# Substitutions in a minibinder against a phosphopantetheine binding protein

The target is a phosphopantetheine binding protein from Myceligenerans.

Target sequence: MKAEKDERVDPGTMSAAIGETMGEVLGVAALGADEDFFARGGDSLRALEMVSRLGSHPAVPLARSSEAQSRLVESVFVDGTPAGLATVLTEFENH

Starting binder sequence: MSEDEEIAEDVRLFDRLLDAVRDYDRAAREGKLDNDENLEDILRATLARLIERASRNPEALERFRELIRRKLRDMDSDFAQELRDEFEEFIARR

Predicted complex (target, then binder):
């Protein structure tokens, strides 16, 4: 029997992809795992654009559903770091 | 975090989301952003989640109603009008 590949993307890979997406939306380099989107010049609309982009990002498949998108929006205003959002997605999957 | 702090955080979040609605509407009207049904759906769904979460707390619902009236009242877009009408009606049923 062949071992199946884990279809889930690990939190570190998601965090890096999120940070990259945050940087793209802000027009700066990818944000590190503990860098806050709003502290780096983000605003509410840019945060929504970032979350929307994550919904089609191949490295963040957990962000595709409408419910995941809404959870990310709520979370980004509370803890707007790539690591924080990756944790939210991990916790969302277990729900 | 206490329940009072959670409510205050949700009210603050609701306020920030309504600012995003205003910013989206302005950017679309100025041609700086194409219409984006995904962003509109995200905004609508997230606002609805906050109202649902606060549905057992009349004080929080009143603060949400106040924010909707203050921040969406003078917006003429179909999206803003739909949000205003939908959520005013939803809250009024409480």
């Amino acid at each position: 029997m062949k071992a199946e590949k884990d279809e889930r993307v690990d939190p570190g890979t998601m965090s890096a992809a999120i940070g990259e997406t945050m940087g793209e939306v802000l027009g700066v380099a990818a944000l590190g795992a503990d860098e806050d989107f709003f502290a780096r010049g983000g605003d509410s609309l840019r945060a929504l654009e970032m979350v929307s982009r994550l919904g089609s990002h191949p490295a963040v498949p957990l962000a595709r559903s409408s419910e995941a998108q809404s959870r990310l929006v709520e979370s980004v205003f509370v803890d707007g770091t790539p690591a924080g959002l990756a944790t939210v997605l991990t916790e969302f999957e277990n729900h | 975090m206490s329940e009072d702090e959670e409510i205050a955080e949700d009210v603050r979040l609701f306020d920030r989301l309504l600012d995003a609605v205003r910013d989206y509407d302005r950017a679309a009207r100025e041609g700086k952003l194409d219409n984006d049904e995904n962003l509109e759906d995200i905004l609508r769904a997230t606002l609805a989640r906050l109202i649902e979460r606060a549905s057992r707390n009349p004080e929080a619902l009143e603060r949400f109603r106040e924010l909707i009236r203050r921040k969406l009242r003078d917006m003429d877009s179909d999206f803003a009008q739909e949000l205003r009408d939908e959520f005013e009606e939803f809250i009024a049923r409480r």

All structures and outcomes here are computed by modelling the complexes and comparing their interfaces, and none is measured.

## Mutant 1

The binder substitutions p.Ala20Gly + p.Leu43Ile come out ahead of the starting design in the prediction. In helix 1, Ala20 rests on target Ser44, whereas Gly20 only grazes target Ser44, Leu45 and Leu48. In helix 2, Ile43 keeps the contact with target Leu48. Binder Leu17 switches from target Phe77 to Leu48, Ile42 reaches target Val51, and Thr46 loses its hydrogen bond to target Ser70. Removing a methyl group may let the helices settle around target Leu48, though neither substitution is tested alone. This becomes the working design.

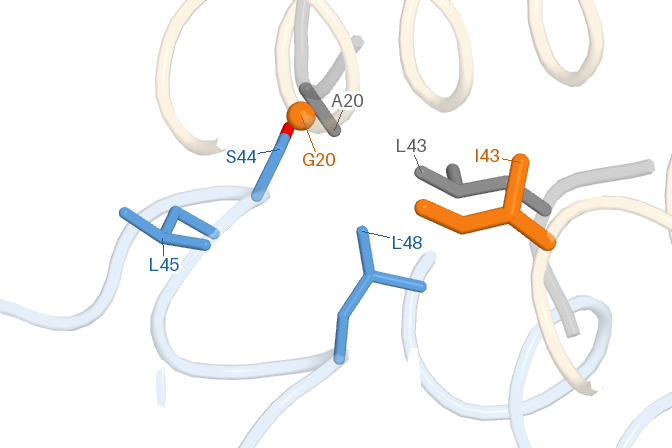
Binder p.Ala20Gly + p.Leu43Ile beside target Ser44, Leu45 and Leu48, with old side chains gray, new ones orange and target residues blue. Throughout, dashed lines are the polar contacts of just the one model drawn; some don't hold up in repeat predictions, and the text doesn't count them.

## Mutant 2

With p.Ala45Arg + p.Arg53Pro, both in helix 2, predicted affinity is essentially unchanged, so the working design stays. Arg45 leans on target Ser66, which alanine only brushed, while Pro53 gives up a salt bridge to target Glu74. Binder Thr46 regains its hydrogen bond to target Ser70, and Ile42 leaves target Val51. Either gains and losses cancel, or that salt bridge contributes little.

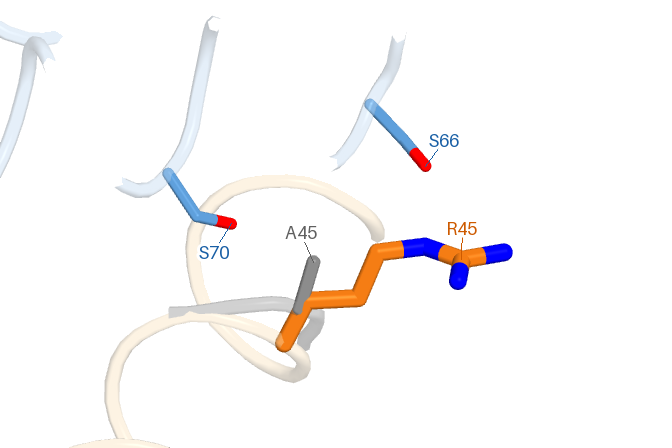
Binder p.Ala45Arg with target Ser66 and Ser70.

## Mutant 3

The combination p.Leu17Phe + p.Asp23His + p.Leu39Gln + p.Thr46Arg scores far below the working design. The binder cannot be placed reliably, so only the old contacts are informative: Leu17 on target Leu48, Asp23 on target Leu45, Leu39 on target Leu48 and Glu49, and Thr46 on target Ser70 and Val73. A polar glutamine and a long, charged arginine may suit these partly hydrophobic sites poorly, but no single substitution can be blamed.

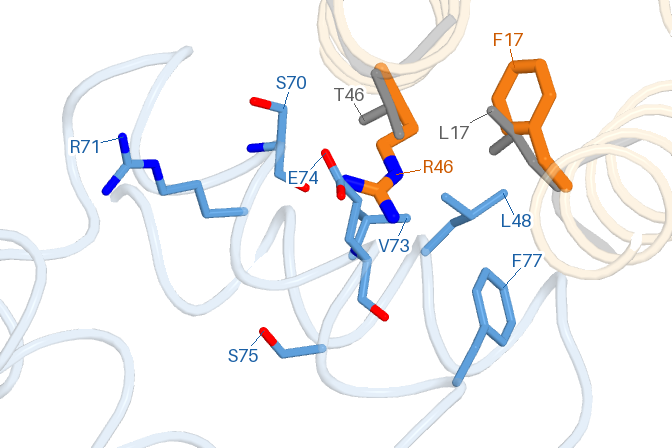
Binder p.Thr46Arg + p.Leu17Phe, laid onto the earlier design's pose, with target Leu48, Ser70, Val73, Glu74 and Phe77.

## Mutant 4

Introducing p.Leu13Pro + p.Arg16Phe + p.Leu33Gln + p.Leu50Ala gives a much poorer predicted binder. Phe16 still lies against target Phe77 but cannot make arginine's hydrogen bond to its backbone, and residue 13 shifts from target Phe77 to Glu74. Binder loop residue 33 loses target Leu45, and the shortened residue 50 no longer reaches target Glu74, although binder Phe14 now does. Proline, lacking an amide hydrogen, may also destabilize helix 1.

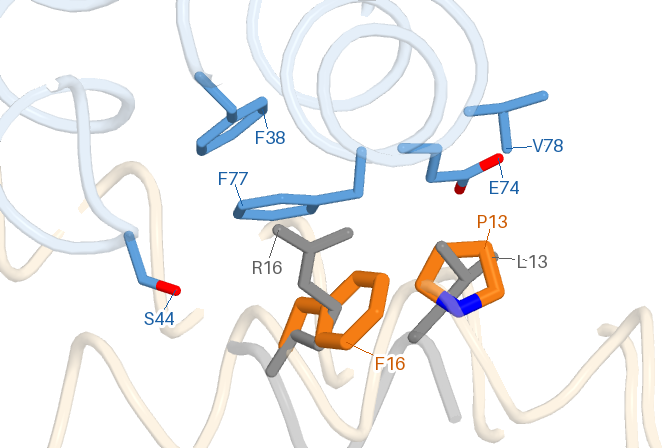
Binder p.Arg16Phe + p.Leu13Pro near target Phe38, Ser44, Glu74, Phe77 and Val78.

## Mutant 5

The mutant p.Arg16Lys + p.Asn38Asp + p.Asp41Asn scores about level with the working design and is not kept. Lys16 retains the backbone hydrogen bond to target Ser44 and the packing on target Phe77, losing only the bond to the latter's backbone. Asp38 drops asparagine's hydrogen bond to target Ser52, residue 41 has no stable contact either way, and binder Arg49 gains target Ser70. Neither lost hydrogen bond looks essential here.

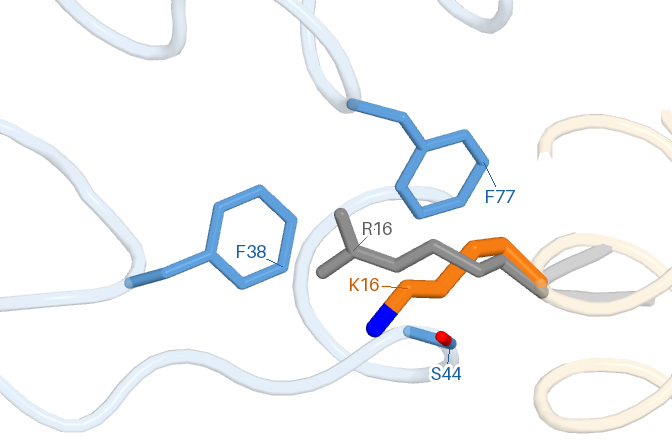
Binder p.Arg16Lys among target Phe38, Ser44 and Phe77.

## Mutant 6

Together, p.Leu13Val + p.Tyr24His + p.Asn38Phe + p.Ile43Val are expected to reduce affinity. His24 scarcely reaches target Leu45, which tyrosine packed against. Val43 still meets target Leu48, but with a smaller side chain, and binder Ile42 loses target Val51. There are gains too: Val13 adds target Glu74, and Phe38 trades a hydrogen bond for packing on target Ser52 and Gln69. Thinner cover over the two target leucines may outweigh these, and binder Asp10 now sits near the like charge of target Glu74.

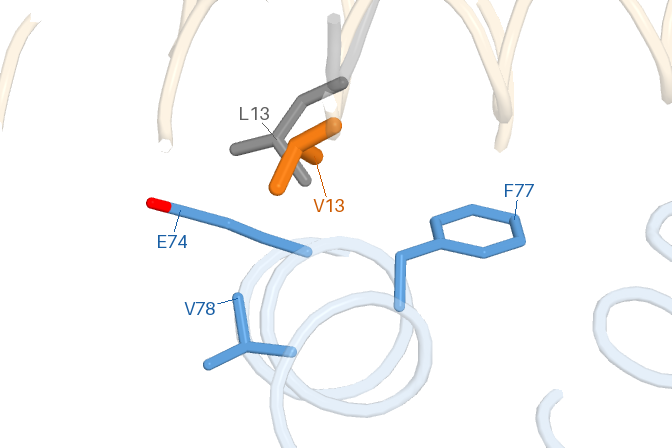
Binder p.Leu13Val with target Glu74, Phe77 and Val78.

## Mutant 7

The pair p.Leu17Lys + p.Ala45Lys comes out far behind in the prediction, with no trustworthy binding geometry. Binder Leu17 had been against target Leu48, while Ala45 only skimmed target Ser66 and Ser70. Since position 45 accepts arginine in mutant 2, Lys17 is the likelier cause: burying a charge against leucine strips away its water and offers no partner in return.

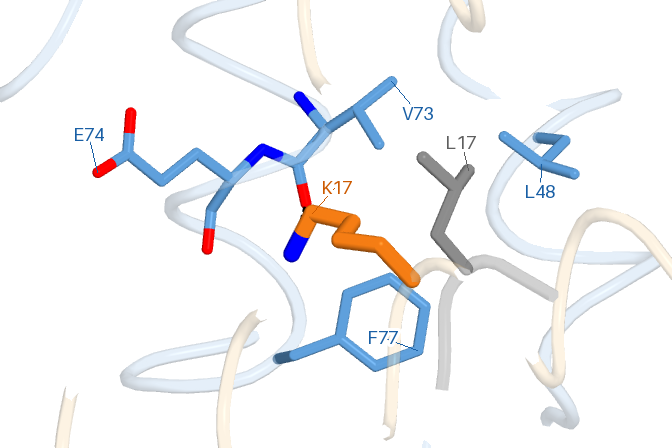
Binder p.Leu17Lys with target Leu48, Val73, Glu74 and Phe77.

## Mutant 8

With p.Glu9Lys + p.Tyr24Trp + p.Leu33Phe, the binder scores below the working design. Residue 9 only grazes target Val78 with either charge. Trp24 stays on target Leu45, but Phe33 moves from there to target Glu49, and binder Ile42 loses target Val51. Hydrogen bonds appear elsewhere, to target Ser52, Gln69 and Ser70, so the contacts do not clearly explain the decline. The bulkier rings may simply fit less well.

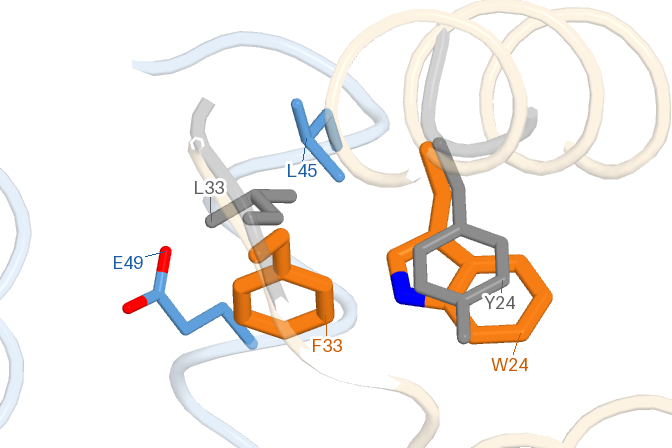
Binder p.Leu33Phe + p.Tyr24Trp beside target Leu45 and Glu49.

## Mutant 9

The set p.Leu17Met + p.Leu33Glu + p.Leu39Ala is expected to reduce affinity sharply, and no dependable complex emerges. All three binder leucines touched one target patch: Leu17 and Leu39 met target Leu48, and Leu33 met target Leu45. Making one more flexible, one charged and one short probably dismantles that hydrophobic cluster, although their separate effects are unknown.

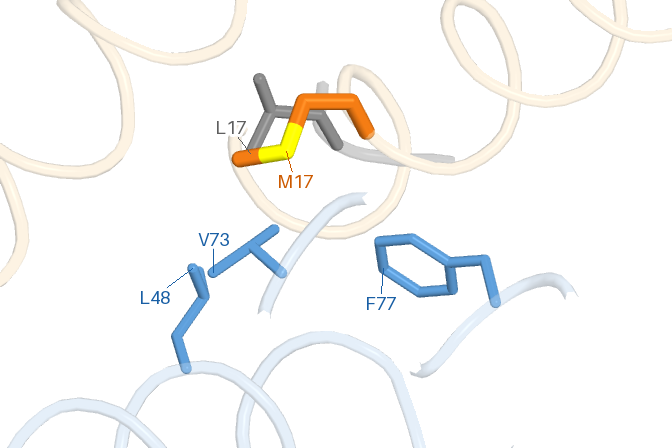
Binder p.Leu17Met with target Leu48, Val73 and Phe77.

## Mutant 10

Combining p.Arg16Met + p.Val21Leu + p.Ile42Thr yields a poorer predicted binder. Where Ile42 spanned target Val51, Ser52 and Gln69, the smaller, polar Thr42 holds only the last, and binder Asn38 loses its hydrogen bond to target Ser52. Met16 lies against target Phe38 and Phe77 without arginine's side-chain hydrogen bond. Residue 21 remains marginal to target Leu48, which points to position 42, position 16 or both.

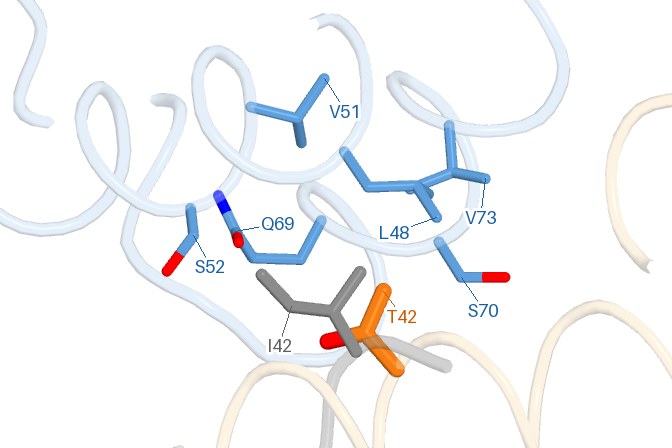
Binder p.Ile42Thr among target Leu48, Val51, Ser52, Gln69, Ser70 and Val73.

## Mutant 11

The substitutions p.Leu17Phe + p.Ile42Val + p.Arg56Asp + p.Ala60Leu are expected to enhance affinity. Phe17 offers target Leu48 a broader hydrophobic face than leucine did, so it is unlikely to explain mutant 3 by itself. Val42 releases target Val51 but, unlike threonine, keeps both target Ser52 and Gln69. Binder Ala45, Arg49 and Arg53 gain packing on target Ser66, Ser70 and Glu74 respectively, while binder Asn38 loses its hydrogen bond. Asp56 in a loop and Leu60 in helix 3 make no lasting target contact, so any effect of theirs is probably indirect. All four enter the working design.

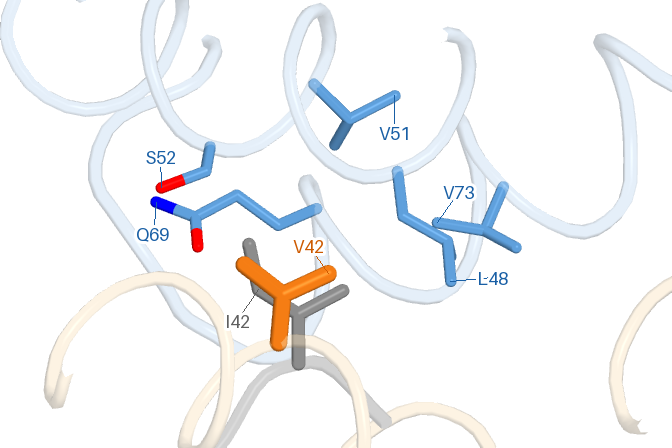
Binder p.Ile42Val among target Leu48, Val51, Ser52, Gln69 and Val73.

## Mutant 12

Against the updated working design, p.Arg16Lys + p.Phe17Leu comes out behind in the prediction. Leu17 still touches target Leu48, Lys16 again lacks the bond to the backbone of target Phe77, and binder Arg53 loses its packing on target Glu74. Because lysine is tolerated in mutant 5, the smaller side chain at 17 is the more likely cause, though the backgrounds differ.

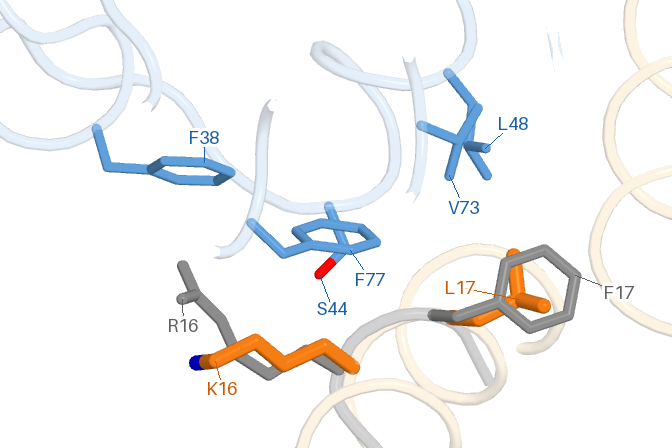
Binder p.Arg16Lys + p.Phe17Leu with target Phe38, Ser44, Leu48, Val73 and Phe77.

## Mutant 13

The mutant p.Arg16Ala + p.Asp23His + p.Ala45Glu + p.Leu50His scores below the working design. Ala16 touches target Phe77 without hydrogen bonding to it, His23 stays on target Leu45, and His50 largely withdraws from target Glu74. Glu45 gains a hydrogen bond to target Ser66 but brings its negative charge close to target Glu67. Binder Phe17 also slips from target Leu48 to Val73. Repulsion and disturbed packing could both contribute.

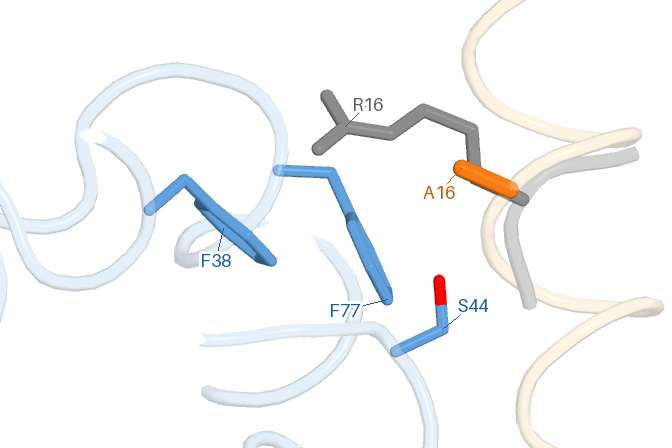
Binder p.Arg16Ala near target Phe38, Ser44 and Phe77.

## Mutant 14

Making p.Leu13Phe + p.Arg16Tyr + p.Ala45Thr + p.Arg53Met is expected to lower affinity. Packing grows in places: Phe13 adds target Phe77, Tyr16 adds target Phe38 and Ser44, and Thr45 adds target Ser70. However, the hydrogen bond to the backbone of target Phe77 goes, as does residue 53's salt bridge to target Glu74. Binder Val42, Thr46 and Arg49 also shed contacts, so larger rings on helix 1 may come at the expense of helix 2.

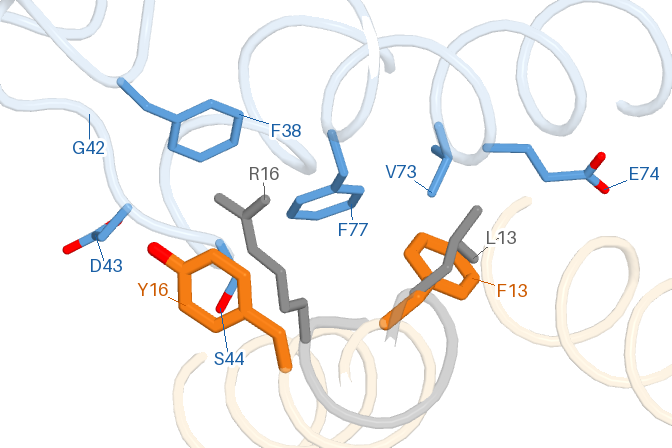
Binder p.Arg16Tyr + p.Leu13Phe with target Phe38, Ser44, Val73, Glu74 and Phe77.

## Mutant 15

For p.Arg16Lys + p.Arg49Tyr + p.Leu50Tyr + p.Arg53Tyr, the prediction is roughly a tie, and the working design stands. Both salt bridges to target Glu74 disappear, Tyr50 and Tyr53 make little or no contact, and Lys16 behaves as before. Tyr49, however, hydrogen bonds to target Glu74 and removes a positive charge from beside target Arg71. That relief may offset the losses, and the salt bridges appear replaceable.

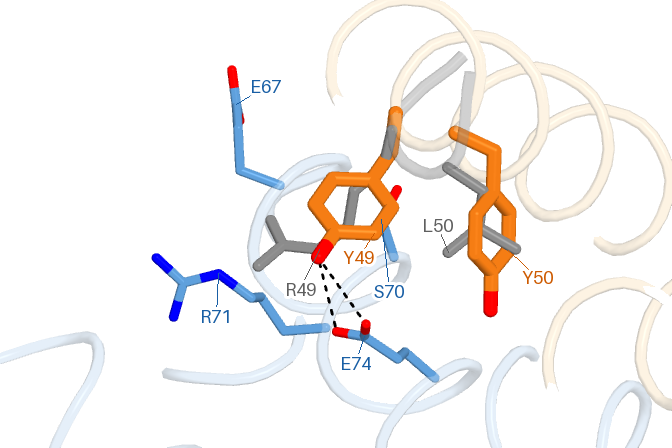
Binder p.Arg49Tyr + p.Leu50Tyr beside target Glu67, Ser70, Arg71 and Glu74.

## Mutant 16

In helix 1, p.Glu9Gln + p.Leu13Ile + p.Asp25Thr produces a better predicted binder. Ile13 keeps leucine's contact with target Glu74 and adds target Val78, which Gln9 now brushes as well. Residue 25 has no persistent contact before or after. The extra hydrophobic packing may help, as may removing two negative charges near an acidic target, but these effects are not separated. All three are kept.

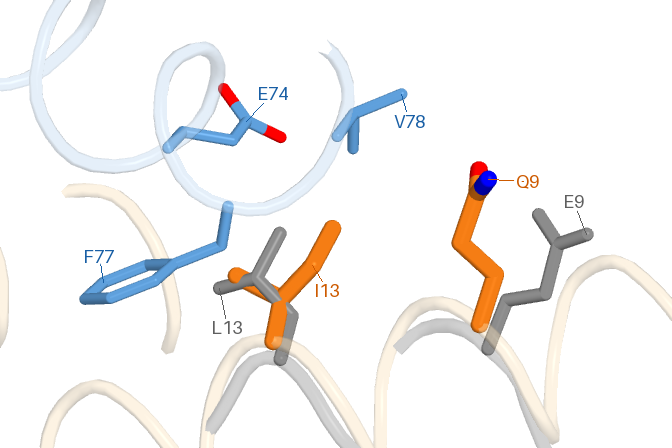
Binder p.Leu13Ile + p.Glu9Gln with target Glu74, Phe77 and Val78.

## What this target wants from a binder

The best design is mutant 16, which also carries the substitutions of mutants 1 and 11. It comes out far ahead of the start in the prediction, with a confidently modelled interface.

Final binder sequence: MSEDEEIAQDVRIFDRFLDGVRDYTRAAREGKLDNDENLEDVIRATLARLIERASDNPELLERFRELIRRKLRDMDSDFAQELRDEFEEFIARR

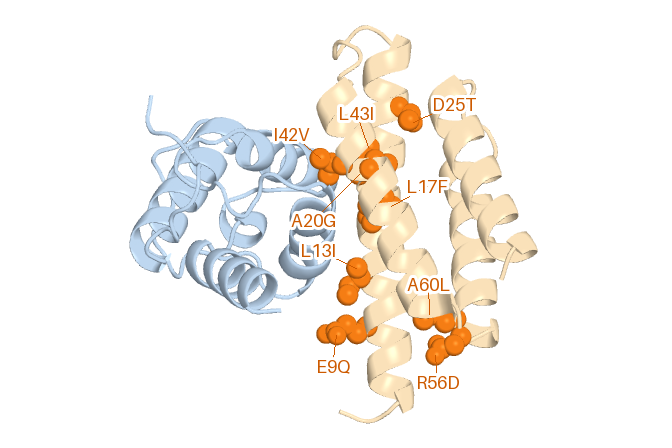
The whole final complex, with the target pale blue, the binder pale orange and side chains that differ from the start as orange spheres.

The predictions favor, above all, hydrophobic cover for target Leu45 and Leu48. Binder Phe17, Leu39 and Ile43 gather on target Leu48, binder Asp23 and Tyr24 lie against target Leu45, and glycine at 20 may leave room for a close approach. On either side, branched nonpolar residues do well: valine at 42 against target Ser52 and Gln69, and isoleucine at 13 against target Glu74 and Val78. Binder Thr46 covers target Ser70 and Val73.

At binder position 16, the predictions favor a long, positive side chain on target Phe77, with arginine retained and lysine sometimes tolerated. Target Glu74 pairs with binder Arg49 and Arg53, although a mutant offering a tyrosine hydrogen bond instead does about as well.

The predictions argue against charge at binder position 17, small or polar residues at 39, proline within helix 1, and an acid at 45 beside target Glu67. Each warning is inferred from mutants with several substitutions. Across them, added rings or hydrogen bonds at the edges do not reliably help, so the packing around the two target leucines is the first thing to preserve.